Interviewer: The target is the protein component of ribonuclease P from Bacteroidia: MEKTLPTFDIQNRRFTLKKEERLRSKIIINKLFSEGESFLSYPLKIVYLNTKLPVKNKVQVGFSVSKKSFKNAVKRNLLKRRMKEAYRLNKHTLLETGADTQWAIFIIFIGKEILDYKSIEQSMKKALLRCTKITLTEK

The starting binder is a nanobody: EVQLVESGGGLVQPGGSLRLSCVGSGRFSSASSLGWYRQAPGQEPEFLARISSSGTIVYADSVKGRFTISRDLAKSTVYLQMDYLKPEDTAVYYCNAFWMEDFDDAWGQGTQVTVSS

Where do they meet?

Designer: The site spans target helix residues including F33 and S34, strand residues including K45, F106 and I108, and a lysine-rich loop around K67. Numbering is sequential along each chain, not an antibody scheme. All structures and outcomes here are computed predictions, with nothing measured.

Interviewer: In the binder's CDR3, F98 and F103 both touch target F33 and I108, and F103 also reaches S64 and F106. Does F98L+F103L reduce binding?

Designer: Yes, predicted binding falls sharply. The variant has no reliable pose, so its contacts are unknown. Leucines may fill the space poorly, but neither mutation can be blamed individually yet.

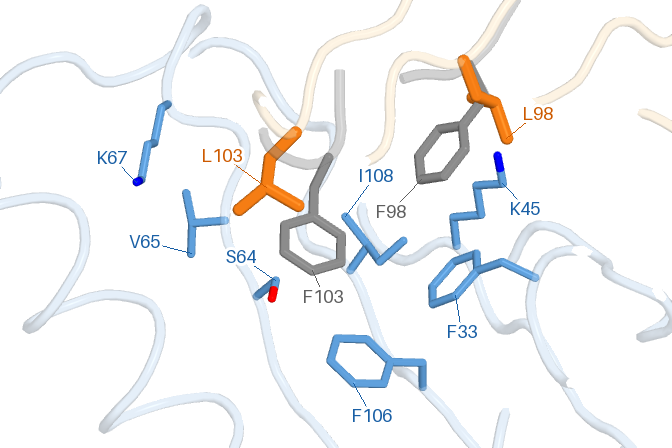
F98L+F103L is overlaid on the earlier pose near target F33, F106 and I108, with old side chains gray, new ones orange and target residues blue. The close-ups each come from a single predicted structure, whose polar contacts are dashed; the text counts only contacts that most of the models share.

Interviewer: Can F98Y, at the ring touching target F33 and I108, be regarded as beneficial?

Designer: No, it is predicted to be highly detrimental, and no convincing complex emerges. The added hydroxyl may be hard to accommodate against these hydrophobic residues.

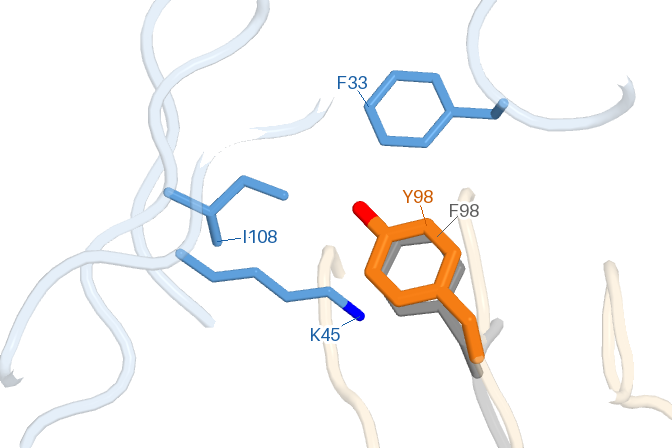
F98Y is shown with target F33, K45 and I108.

Interviewer: T56, in CDR2, hydrogen-bonds to target S34 and rests against E35. How would you categorise T56I?

Designer: Affinity-enhancing in the prediction, so it becomes the baseline. Isoleucine lies against both residues, and binder F47 gains contact with target E37. The extra nonpolar surface probably outweighs the lost hydrogen bond.

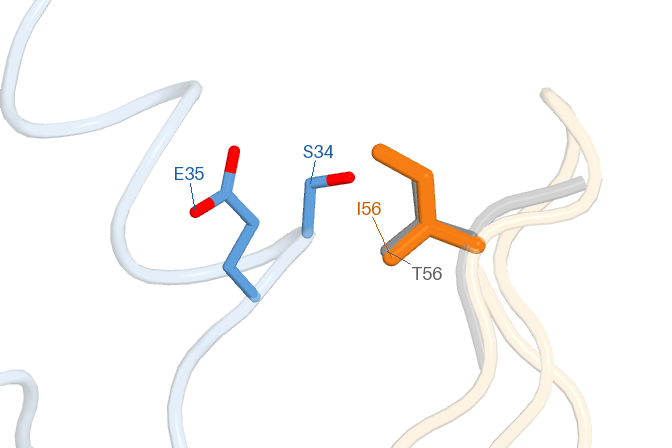
T56I is shown with target S34 and E35.

Interviewer: R50, in CDR2, hydrogen-bonds to the backbone of target G36. Before I order R50N, does it hurt binding?

Designer: Yes, modelled binding suffers badly. Asparagine only grazes target F33 and S34, although binder S52 now meets S34. It may be too short to bond with the target backbone.

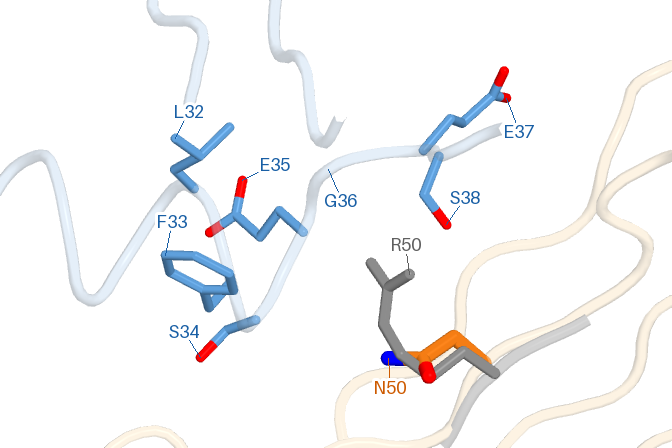
R50N is shown with target F33, S34 and G36.

Interviewer: What would you expect from F103L alone, where the binder's ring touches target F33, S64, F106 and I108?

Designer: Expect much weaker binding, with no dependable placement. Leucine remains hydrophobic, which suggests that this patch also needs the ring's size or flat shape.

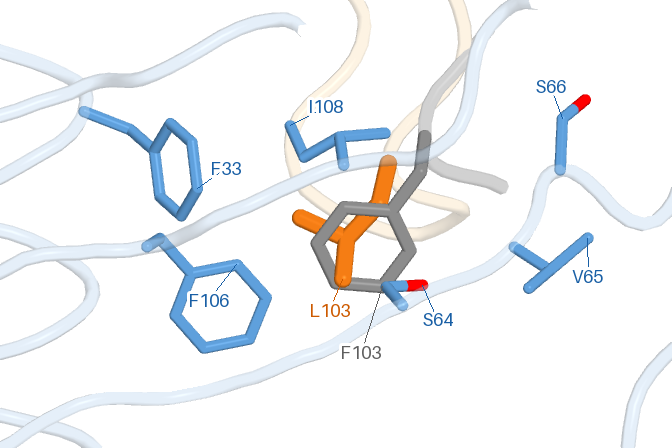
F103L is shown with target F33, S64, F106 and I108.

Interviewer: D105, in CDR3, sits against target K45 and forms a salt bridge with it. Does D105Q reduce binding?

Designer: Yes, the predicted loss is large, and the pose becomes uncertain. Glutamine is neutral, so losing the charge pair is the likely cause.

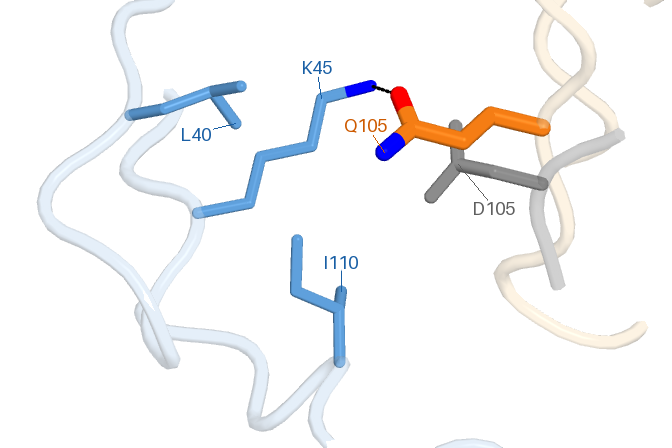
D105Q is shown with target L40, K45 and I110.

Interviewer: Can F103H, which puts a different ring in the position facing target F33, S64, F106 and I108, be considered beneficial?

Designer: No, it is computed to be very detrimental, leaving no trustworthy pose. Histidine is smaller and more polar. Taken with leucine, it suggests that this position needs both bulk and hydrophobicity.

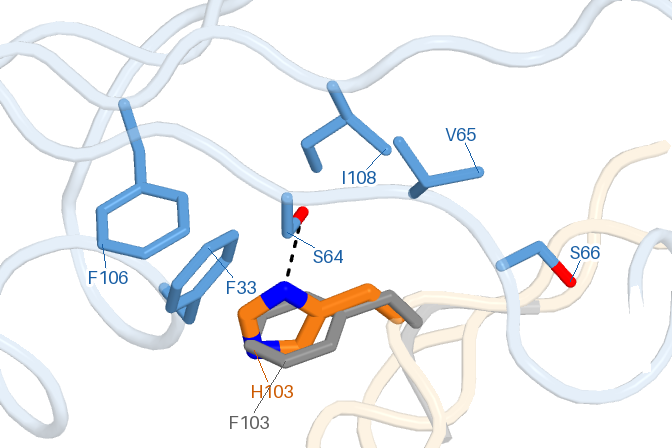
F103H is shown with target F33, S64, F106 and I108.

Interviewer: The baseline's I56 lies against target S34 and E35. Is I56R affinity-enhancing, affinity-reducing or neutral?

Designer: Strongly affinity-reducing, by prediction. Arginine forms a salt bridge with E35 but leaves S34. Elsewhere, binder R50 and S52 gain contacts, while binder D102 stops packing against target K67. An exposed charge pair may be a poor substitute for isoleucine's fit.

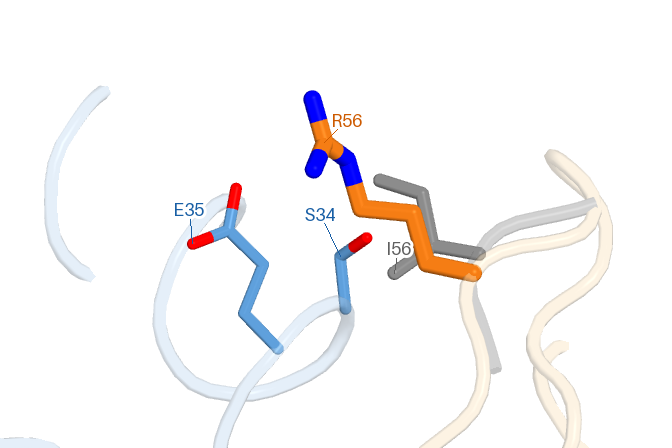
I56R is shown with target S34 and E35.

Interviewer: M100, in CDR3, touches target F33. Before M100R goes on the order sheet, does it hurt?

Designer: No, it is predicted to help, and it joins T56I in the baseline. Arginine keeps F33, extends to target I29 and N30, and hydrogen-bonds to N30. Binder F103 gains a backbone hydrogen bond to target S66, and binder D102 shifts its packing from target K67 to K68. Arginine's long stem probably stands in for methionine while its tip adds a polar bond.

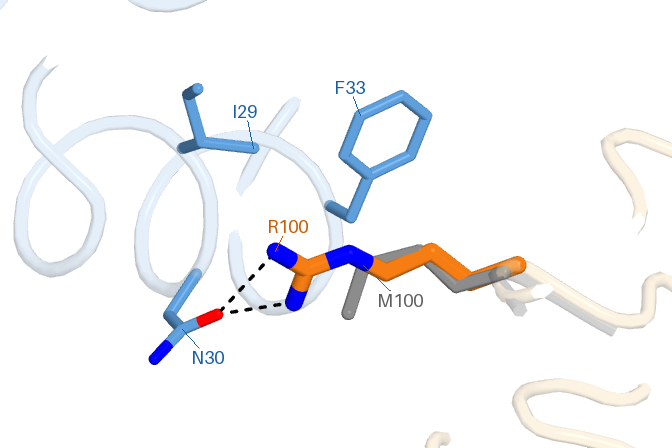
M100R is shown with target I29, N30 and F33.

Interviewer: V58, in CDR2, rests on target E35. What would you expect from V58K?

Designer: Expect far weaker binding. Lysine trades E35 for a salt bridge with target E37. Binder F47 loses E37, and the newly gained CDR3 contacts with target S66 and K68 disappear. The longer side chain may unsettle the wider interface.

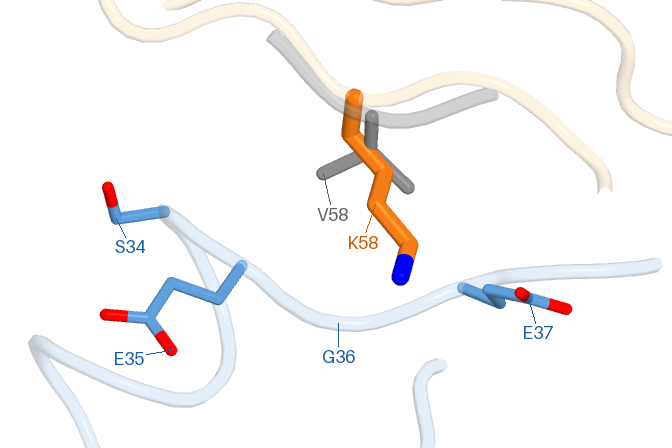
V58K is shown with target E35 and E37.

Interviewer: S54, in CDR2, has no lasting contact with the target. Does S54Q reduce binding?

Designer: No, predicted binding holds, and the baseline keeps serine. Glutamine finds no stable partner either, which probably explains the tolerance, although binder D102 loses touch with target K68.

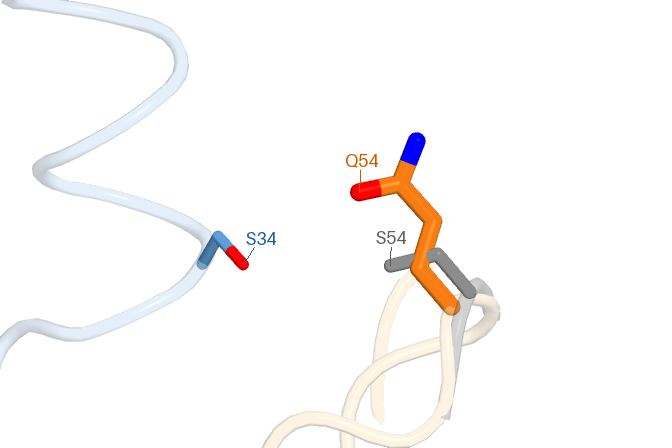
S54Q is shown with target S34.

Interviewer: S32, in CDR1, makes no consistent target contact, while binder V58 touches target E35. Can S32N+V58I be regarded as beneficial?

Designer: No, the pair is predicted to be severely detrimental. N32 still has no steady partner, and I58 touches target E35 and E37. These contacts don't explain the drop, and neither mutation is tested alone.

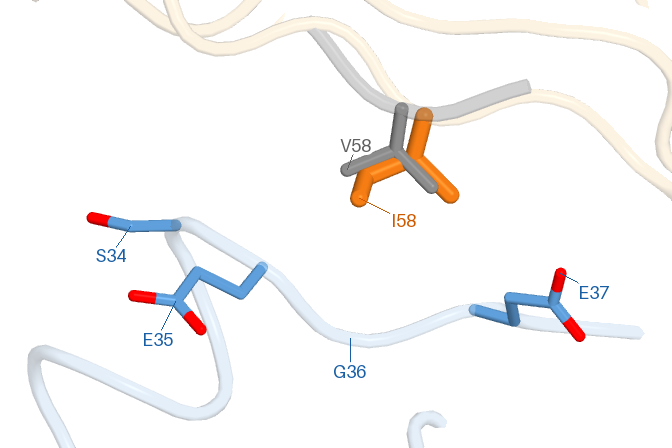
V58I is shown with target E35 and E37.

Interviewer: S52, in CDR2, just brushes target S34. How would you categorise S52I?

Designer: Affinity-neutral as modelled, so it is not kept. Isoleucine settles against S34, but binder F103 loses target F33. The gain and loss may cancel.

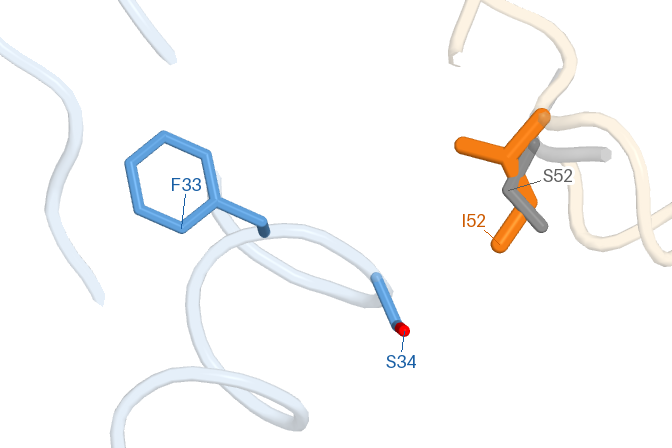
S52I is shown with target F33 and S34.

Interviewer: In this baseline, binder R50 hydrogen-bonds to the backbone of target F33, S34 and G36. Before I order R50H, does it hurt?

Designer: No, predicted binding improves, and this becomes the baseline. Histidine keeps only the bond to S34. Binder D102 loses packing against target K68, as does binder F103 against target F33, while binder R27 is no longer near the like-charged K68. The contacts don't clearly explain the gain. Perhaps histidine reaches backbone that asparagine misses, with less flexibility to give up than arginine.

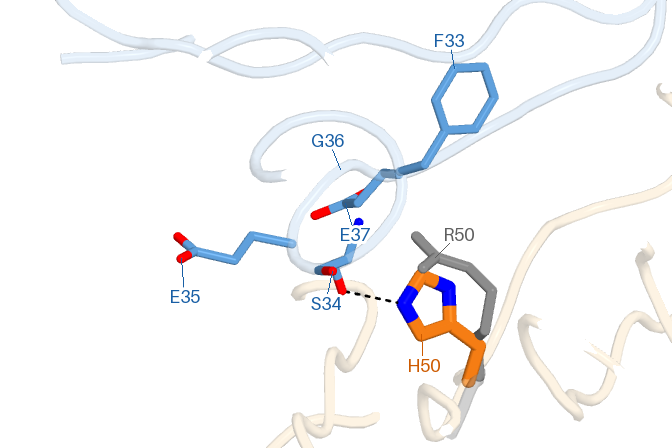
R50H is shown with target F33, S34 and G36.

Interviewer: In CDR3, D102 pairs backbone to backbone with target K67, and D104 leans on target K68. What would you expect from D102R+D104E?

Designer: Expect stronger binding, probably, so both are kept. R102 retains the backbone pairing and adds packing against K67 and a hydrogen bond to its backbone, despite nearing the positive target K71. E104 stays on K68. Binder D105 gains a backbone hydrogen bond to K68, and binder I56 regains target E35. Longer side chains may suit this loop, but the credit belongs to the pair.

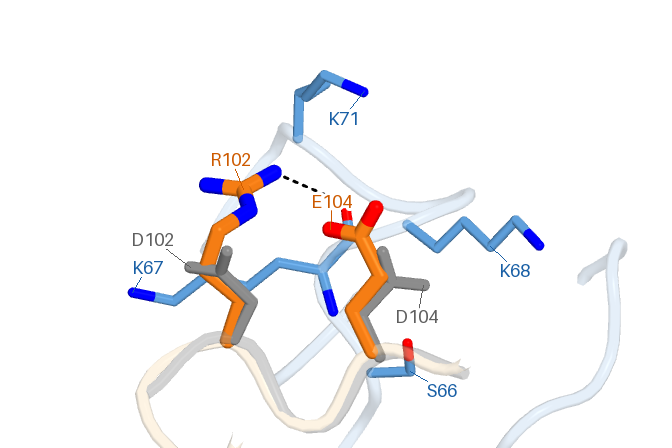
D102R+D104E is shown with target S66, K67, K68 and K71.

Interviewer: Which design comes out best overall?

Designer: T56I+M100R+R50H+D102R+D104E, which has a confidently modelled interface and is predicted to be far better than the start: EVQLVESGGGLVQPGGSLRLSCVGSGRFSSASSLGWYRQAPGQEPEFLAHISSSGIIVYADSVKGRFTISRDLAKSTVYLQMDYLKPEDTAVYYCNAFWRERFEDAWGQGTQVTVSS

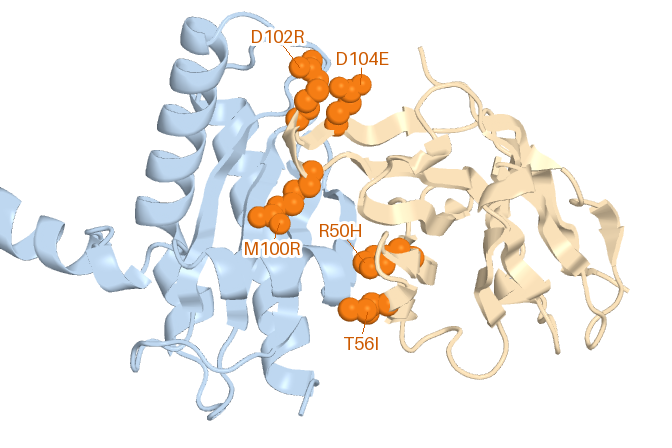
The final complex shows the target in pale blue and the binder in pale orange, with side chains that differ from the start as orange spheres.

Interviewer: What does this target want from a binder?

Designer: The predictions favor phenylalanines at binder positions 98 and 103 against the hydrophobic patch around target F33 and I108, and aspartate at 105 opposite target K45. Around that core, they favor isoleucine at 56 against the target helix, histidine at 50 bonding to its backbone, and arginine at 100 reaching target N30. Binder R102 and E104 together suit the lysine-rich loop.

They argue against smaller or more polar replacements for F103, a hydroxyl on F98, neutralising D105, or shortening position 50 to asparagine. Valine remains the safest choice at 58. Avoid adding positive residues at 56 or 58 merely to pair with the target's glutamates: both salt bridges form in the models, yet predicted binding is much worse.